# Designing a helical minibinder against a Chloroflexota enoyl-CoA hydratase

An exposed β-sheet rich in threonine and serine poses a difficult chemical problem: it offers little hydrophobic surface, and its polar groups are already well served by water. This site on an enoyl-CoA hydratase from Chloroflexota combined such strands with neighboring loops and side chains of both charges.

The target sequence, possibly a single domain of the enzyme, was: MADQVQGIEVGHTASFSRTVTADEIQQFAQATGDTNPVHLDESYAAKTRFGHVIAHGMLSAGFVSAALGTQLAPHAVVMYLSQNLRFRAPVSPGDTLTATVTATALNVERSQVTLDTVVTNQDGTQVLTGDALVMVEAPKD

The starting minibinder, 81 residues long, was: SNNEKIEKEIKKIEEIIEPLKSPLRPLLKLLQIYQEKAKKASGKDKEEIERILRKLGMAILIIQREMEFYQDAVEALEMLQ

The two are predicted to dock like this:
Amino acid sequence: MADQVQGIEVGHTASFSRTVTADEIQQFAQATGDTNPVHLDESYAAKTRFGHVIAHGMLSAGFVSAALGTQLAPHAVVMYLSQNLRFRAPVSPGDTLTATVTATALNVERSQVTLDTVVTNQDGTQVLTGDALVMVEAPKD
Amino acid sequence: SNNEKIEKEIKKIEEIIEPLKSPLRPLLKLLQIYQEKAKKASGKDKEEIERILRKLGMAILIIQREMEFYQDAVEALEMLQ
């Protein structure tokens, strides 16, 4: 019998995919307070190395959060304990991002799962890589 | 120049990364399809779909880790410029 945490075995994989829009970037800026003009002002962004507005790096990390929170264990609560992220490439409005999370280790006694986490764009380019440690628990009756 | 030599090595590594994207895209699409099937399935059908998802997930992880390895090398070379 393979070890498992809330039905999650090593190799268990979930994903979340969505197209990033300018409206979503504005909503993220409003929600977080990260109103840096590189994300919001086309004239400003045109003068940067990016040449156009880009999404917040942390918006891409939000796709990992969505995969973990909504796809990995829909019957349970997934709680972040720690996360490492490396930002590899910028994200433009109109990019379709796919977060893929894969269980690589379990701690059954602590109800913890270690996952590889990657976000790729529509071209297959890695925009974000890293890992996460989460606790996974079913809600009480 | 040294920067030109470094750029040539970066380009060679990027040419290794690019073909890895080709198998990755259909695998990610299949993962999405089977993930949706798993939500609608129950019993032994769900167990079989979850087994398929684990196999797809491991294949995707292997490709992603290989791409990441070469991307790390590119970034290390870029720091020399």

All structures and effects reported here came from a predictive model, and actual binding may differ. Each candidate was made from, and compared with, the best design so far, called the template. Residues belong to the binder unless assigned to the target.

## 1. Leu31→Ser and Leu61→Lys

Leu31→Ser in helix 1 with Leu61→Lys in helix 2 was expected to reduce affinity greatly. Lys61 turned packing against target Asp116 into a salt bridge, but Ser31 only grazed target Thr13, where leucine had rested, and Gln64 lost a hydrogen bond to target Gln126. The new charge pair apparently could not repay these losses.

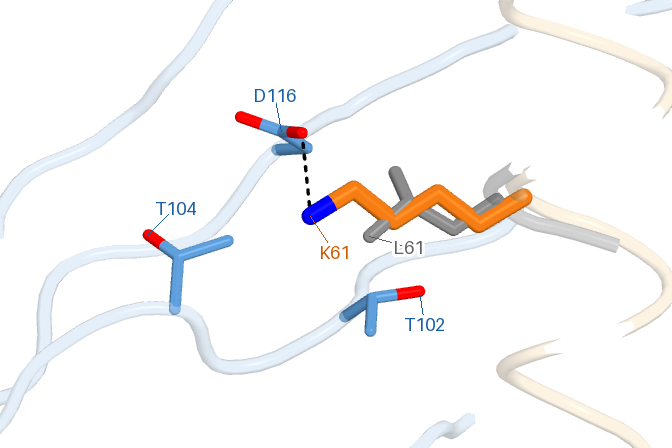
Leu61→Lys is shown with the old side chain in gray, the new one in orange, and target Thr102, Thr104 and Asp116 in blue. Dashes in these pictures mark polar contacts in a single prediction; some don't hold up in repeat predictions, and the text doesn't count them.

## 2. Met58→Gln

Met58→Gln in helix 2 was predicted to be neutral and was not retained. Methionine had lain against target Gly11, whereas glutamine found no lasting partner, suggesting that this contact mattered little.

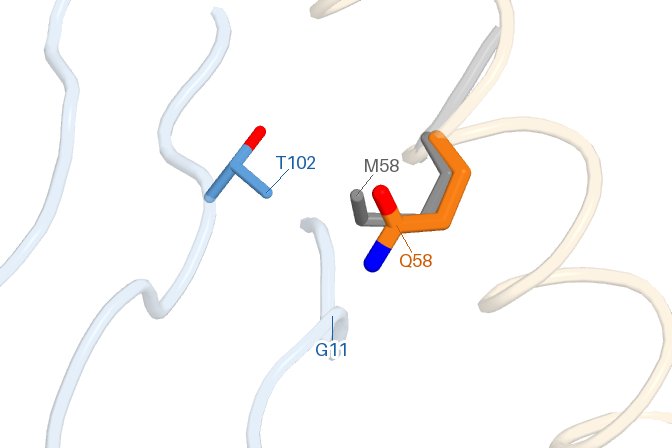
Met58→Gln is shown near target Gly11 and Thr102.

## 3. Leu24→Tyr and Arg65→Tyr

Combining Leu24→Tyr and Arg65→Tyr was computed to be highly unfavorable. Leu24 in helix 1 had brushed target Thr120 and Gly124, while Arg65 in helix 2 had formed a salt bridge with target Asp116. The candidate could not be placed reliably, leaving both added bulk and lost charge as possible causes.

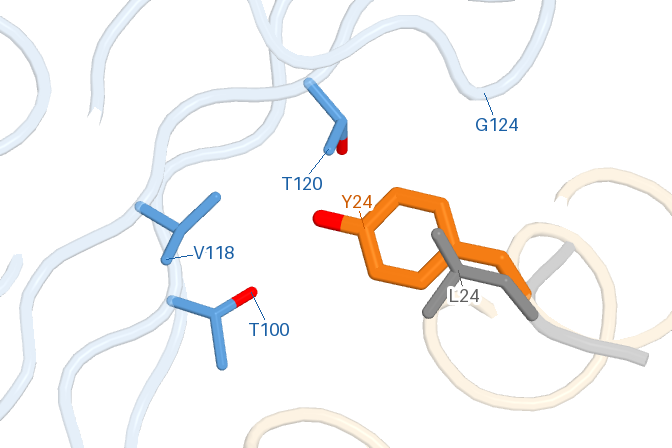
Leu24→Tyr is overlaid on the template's pose beside target Thr100, Val118, Thr120 and Gly124.

## 4. Leu28→Ala and Glu75→Leu

Leu28→Ala with Glu75→Leu was predicted to be severely damaging, and the binding geometry became uncertain. Leu28 in helix 1 had lightly touched target Thr98, Thr100 and Thr120. Glu75 in helix 2 had formed salt bridges with target Arg86 and Arg88, which leucine cannot make. Either substitution could have been responsible.

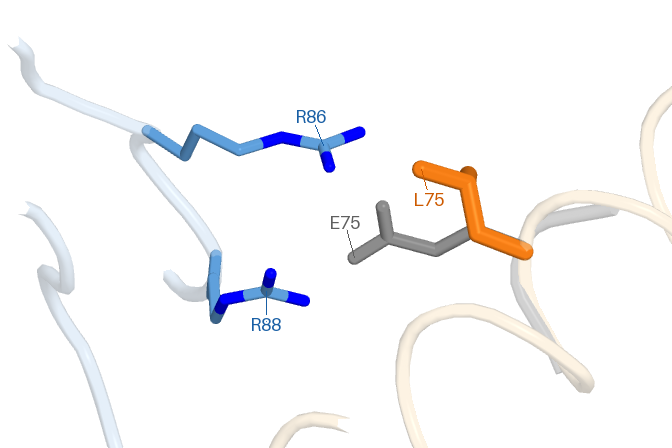
Glu75→Leu appears with target Arg86 and Arg88.

## 5. Ile13→Pro

A strongly deleterious effect was predicted for Ile13→Pro. Neither residue made steady contact with the target, yet Gln64 lost a hydrogen bond to target Gln126, and binder Gln71 no longer lay against target Arg88. Proline, lacking a backbone amide hydrogen, may have distorted helix 1.

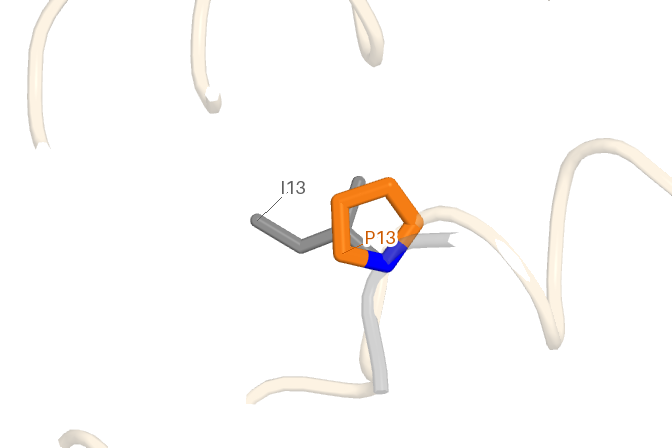
Ile13→Pro is shown with no target residue close enough to draw.

## 6. Leu24→Thr and Asp72→Lys

Together, Leu24→Thr and Asp72→Lys were expected to reduce affinity. Thr24 gave up leucine's faint contacts, while Lys72 in helix 2 replaced a salt bridge to target Arg88 with closely spaced positive charges. Repulsion was a plausible cause, although the substitutions were not separated.

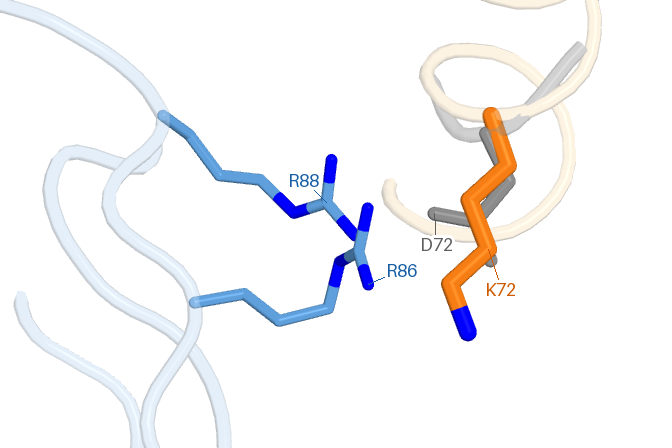
Asp72→Lys is drawn beside target Arg86 and Arg88.

## 7. Leu31→Tyr and Glu68→Asp

The candidate carrying Leu31→Tyr and Glu68→Asp was computed to be very unfavorable and gave no trustworthy complex. Leu31 had covered target Thr13, and Glu68 in helix 2 had paired with target Arg88 and hydrogen-bonded to target Gln126 and Thr129. Aspartate may have been too short, or tyrosine poorly accommodated.

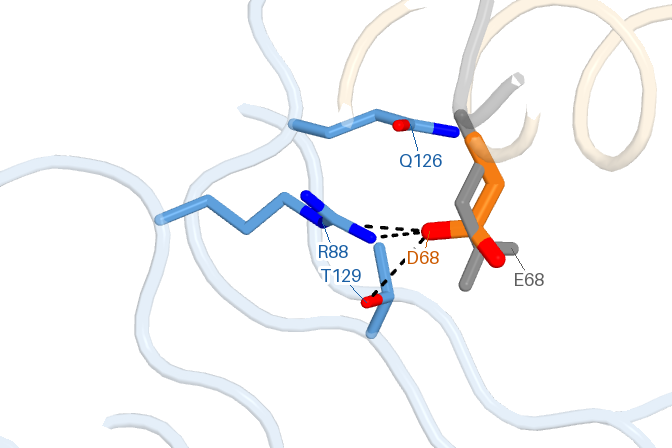
Glu68→Asp appears among target Arg88, Gln126 and Thr129.

## 8. Leu31→Phe and Gln64→Asn

Leu31→Phe with Gln64→Asn was expected to enhance affinity, and this candidate became the template. Phenylalanine extended the packing from target Thr13 to Ala14 and Ser15, consistent with a broad ring suiting an exposed strand. In helix 2, the shorter Asn64 preserved packing on target Val118 and hydrogen bonding to target Gln126, while Ile60 settled against target Thr100. Neither substitution could be credited alone.

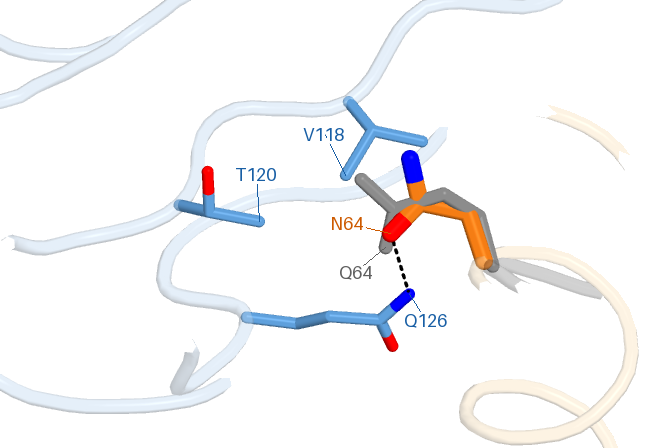
Gln64→Asn is shown with target Val118, Thr120 and Gln126.

## 9. Ile62→Lys and Arg65→Lys

Ile62→Lys and Arg65→Lys, both in helix 2, were predicted to be tolerated but were not carried forward. Position 62 stayed out of contact, and Lys65 preserved the salt bridge to target Asp116, suggesting that either cation could serve. Glu68 lost its hydrogen bond to target Thr129 without evident cost.

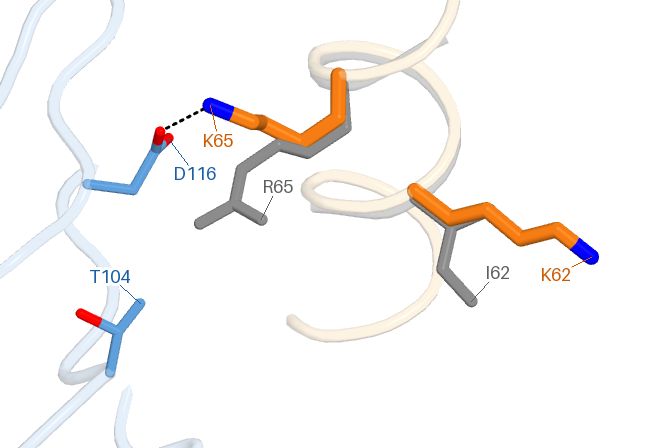
Arg65→Lys and Ile62→Lys are drawn with target Thr104 and Asp116.

## 10. Met67→Thr

Met67→Thr in helix 2 was predicted to be strongly deleterious. Methionine had rested on target Gln126, which the short, branched threonine scarcely reached. Lys21 and Arg25 also lost hydrogen bonds to target Thr125 and Asp123, respectively, so methionine may have steadied the binder along this whole loop.

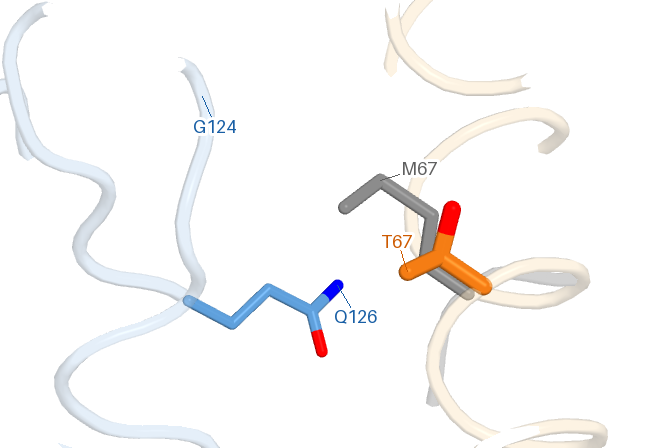
Met67→Thr appears beside target Gly124 and Gln126.

## 11. Leu24→Tyr

On its own, Leu24→Tyr was computed to be unfavorable. Tyrosine packed against target Thr120 and Gly124, which leucine had only skimmed, and hydrogen-bonded to that threonine, but Ile60 lost its packing on target Thr100. The contacts did not clearly explain the result.

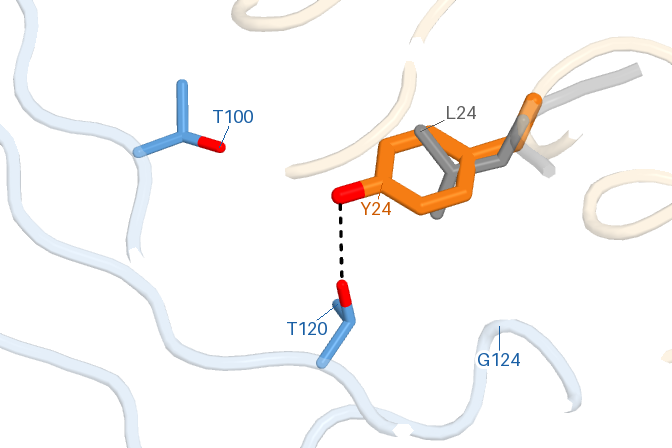
Leu24→Tyr is shown near target Thr100, Thr120 and Gly124.

## 12. Lys21→His and Leu28→His

Introducing Lys21→His and Leu28→His into helix 1 was expected to reduce affinity sharply, and no dependable arrangement emerged. Lys21 had lain along target Gly124 and Thr125, hydrogen-bonding to the latter, while Leu28 had grazed the target's threonines. Rigid imidazole rings may have fitted either site poorly.

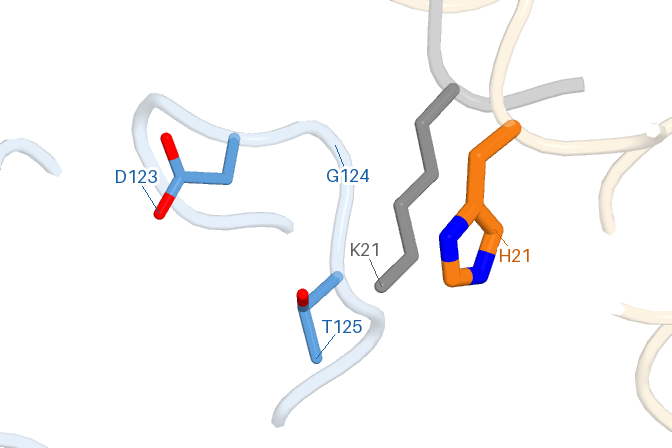
Lys21→His is drawn with target Asp123, Gly124 and Thr125.

## 13. Asn64→Phe

Asn64→Phe was predicted to be highly damaging. The ring added packing on target Thr100 and Thr120 and kept the backbone hydrogen bond to target Gln126, but the other bond to that glutamine vanished, as did the packing of Ile60 on target Thr100. A bulky nonpolar group probably suited this polar patch badly.

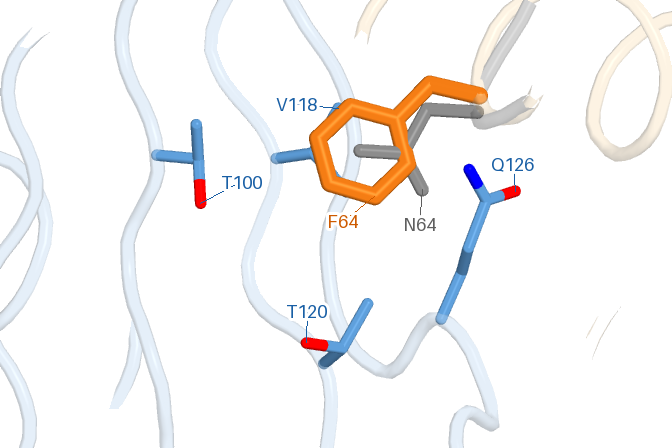
Asn64→Phe appears among target Thr100, Val118, Thr120 and Gln126.

## 14. Met67→Ala

The truncation Met67→Ala was computed to be strongly unfavorable and left the binder's placement unresolved. Like threonine, alanine presumably lacked the reach to replace methionine against target Gln126.

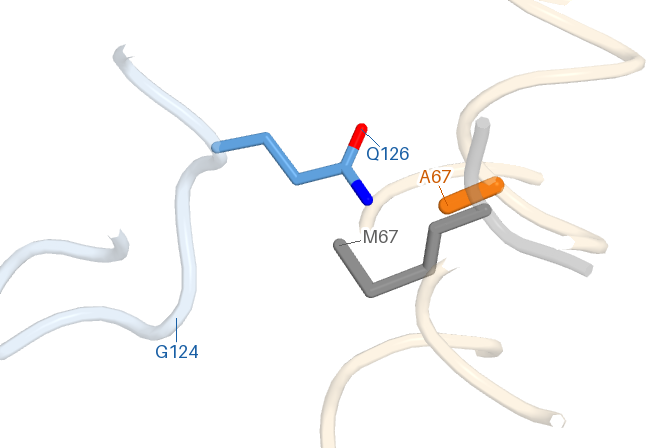
Met67→Ala is shown beside target Gly124 and Gln126.

## 15. Leu24→Asn and Gly57→Ser

Leu24→Asn with Gly57→Ser was predicted to be severely deleterious. Both original residues had made only glancing contacts, Leu24 with target Thr120 and Gly124, and Gly57 in helix 2 with target Thr13. With no credible complex to inspect, crowding by serine and the polarity of asparagine remained conjectures.

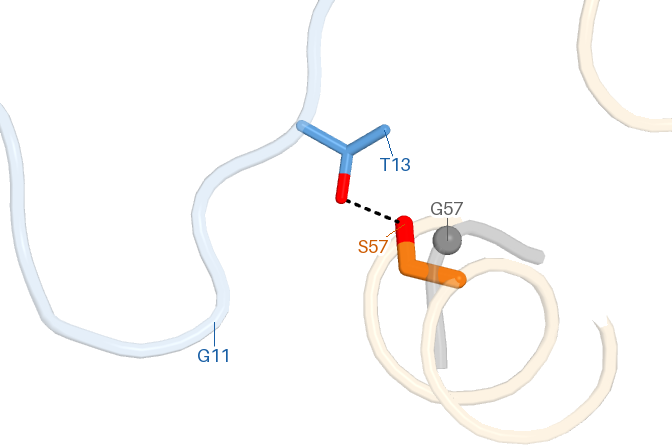
Gly57→Ser is drawn near target Gly11 and Thr13.

## 16. Pro26→Ala

Pro26→Ala in helix 1 was predicted to be beneficial and entered the template. Neither residue engaged the target steadily, and Lys21 lost its packing on target Thr125, so contacts did not account for the gain. Alanine may have allowed a more regular helix.

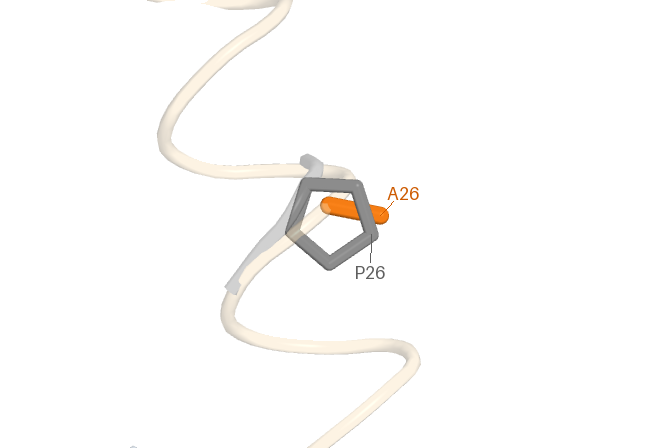
Pro26→Ala appears without target residues, none being near enough to draw.

## 17. Leu28→Pro and Ile60→Leu

Reduced affinity was expected from Leu28→Pro with Ile60→Leu. Packing at position 28 shifted from target Thr120 to Thr98, and Leu60 only brushed target Thr100, where isoleucine had sat. Lys21 and Arg25 lost their hydrogen bonds to the target loop, possibly because proline bent helix 1, though Leu60 may have contributed.

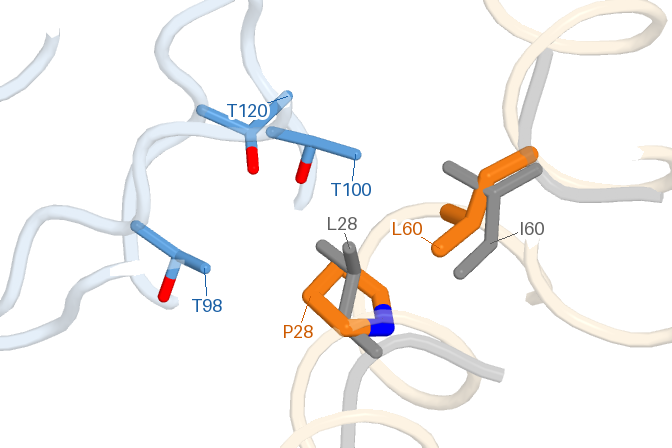
Leu28→Pro and Ile60→Leu are shown with target Thr98, Thr100 and Thr120.

## 18. Arg25→His and Arg54→Lys

Arg25→His in helix 1 with Arg54→Lys in helix 2 was computed to be unfavorable. His25 hydrogen-bonded to the backbone of target Gln122 instead of Asp123, and its packing moved there too. Lys54 kept the salt bridge to target Glu9 but no longer lay on target Gly11. Arginine's length and flat guanidinium may have mattered at either position.

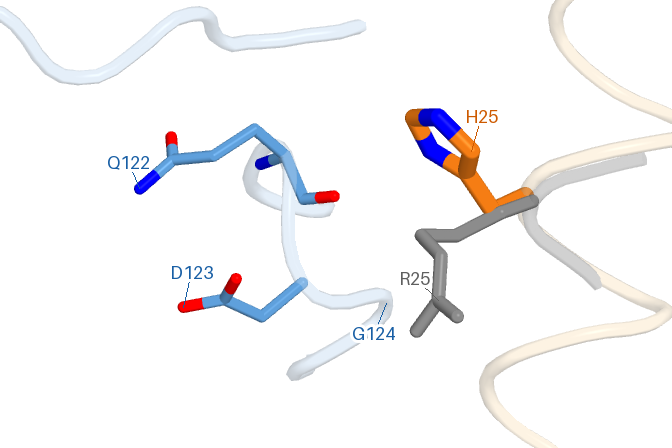
Arg25→His appears beside target Gln122, Asp123 and Gly124.

## 19. Leu24→Thr and Glu66→Lys

Leu24→Thr with Glu66→Lys was predicted to be neutral, leaving the template unchanged. Thr24 still grazed target Thr120, position 66 in helix 2 remained out of contact, and Asn64 lost a hydrogen bond to target Gln126. This tolerance of threonine pointed to Asp72→Lys as the likelier liability in candidate 6, although the templates differed.

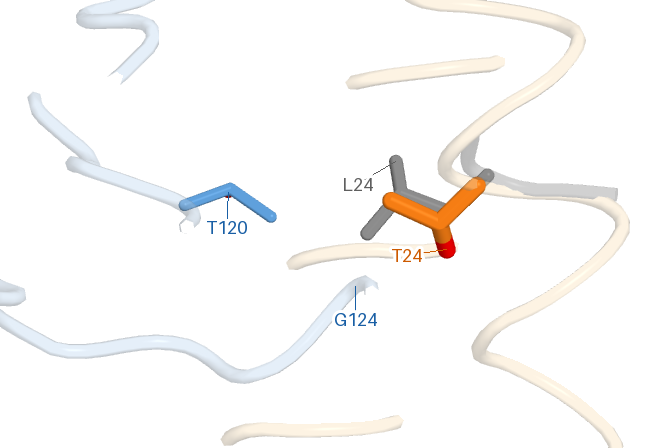
Leu24→Thr is drawn with target Thr120 and Gly124.

## The resulting design and the preferences of the site

The best design carried Pro26→Ala, Leu31→Phe and Gln64→Asn. Its interface was modelled with confidence, and it was expected to bind better than the starting minibinder.

Its sequence was: SNNEKIEKEIKKIEEIIEPLKSPLRALLKLFQIYQEKAKKASGKDKEEIERILRKLGMAILIINREMEFYQDAVEALEMLQ

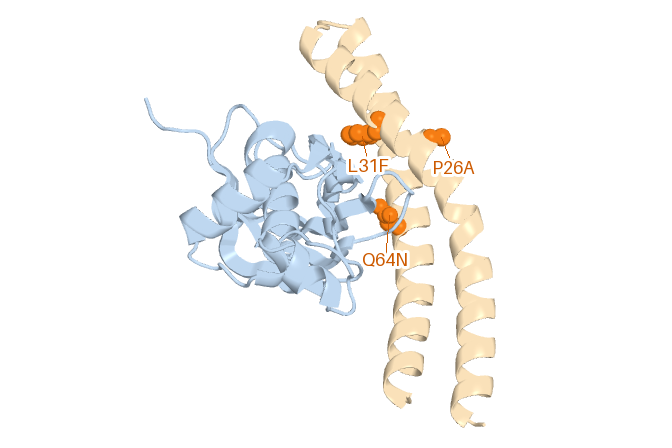
The whole final complex shows the target in pale blue, the binder in pale orange, and side chains differing from the start as orange spheres.

Over the target strands, the predictions favored Phe31 against target Thr13, Ala14 and Ser15, paired with a compact, polar Asn64 at target Val118 and Gln126. Aliphatic Leu28, Ile60 and Leu61 covered nearby target threonines. Along the target loop from Asp123 to Gln126, the models preferred long side chains: Lys21, Arg25 and, most clearly, Met67.

The favored designs also matched charges, with acidic Glu68, Asp72 and Glu75 facing the target's Arg86 and Arg88 patch, Arg54 facing target Glu9, and arginine or lysine at position 65 facing target Asp116. Much of this evidence came from paired substitutions. Positions 58, 62 and 66 accepted the polar replacements tried.

The predictions argued against proline in helix 1, short side chains at position 67, aromatic bulk at positions 24 and 64, and probably a positive charge at position 72. Added contacts alone did not ensure higher predicted affinity.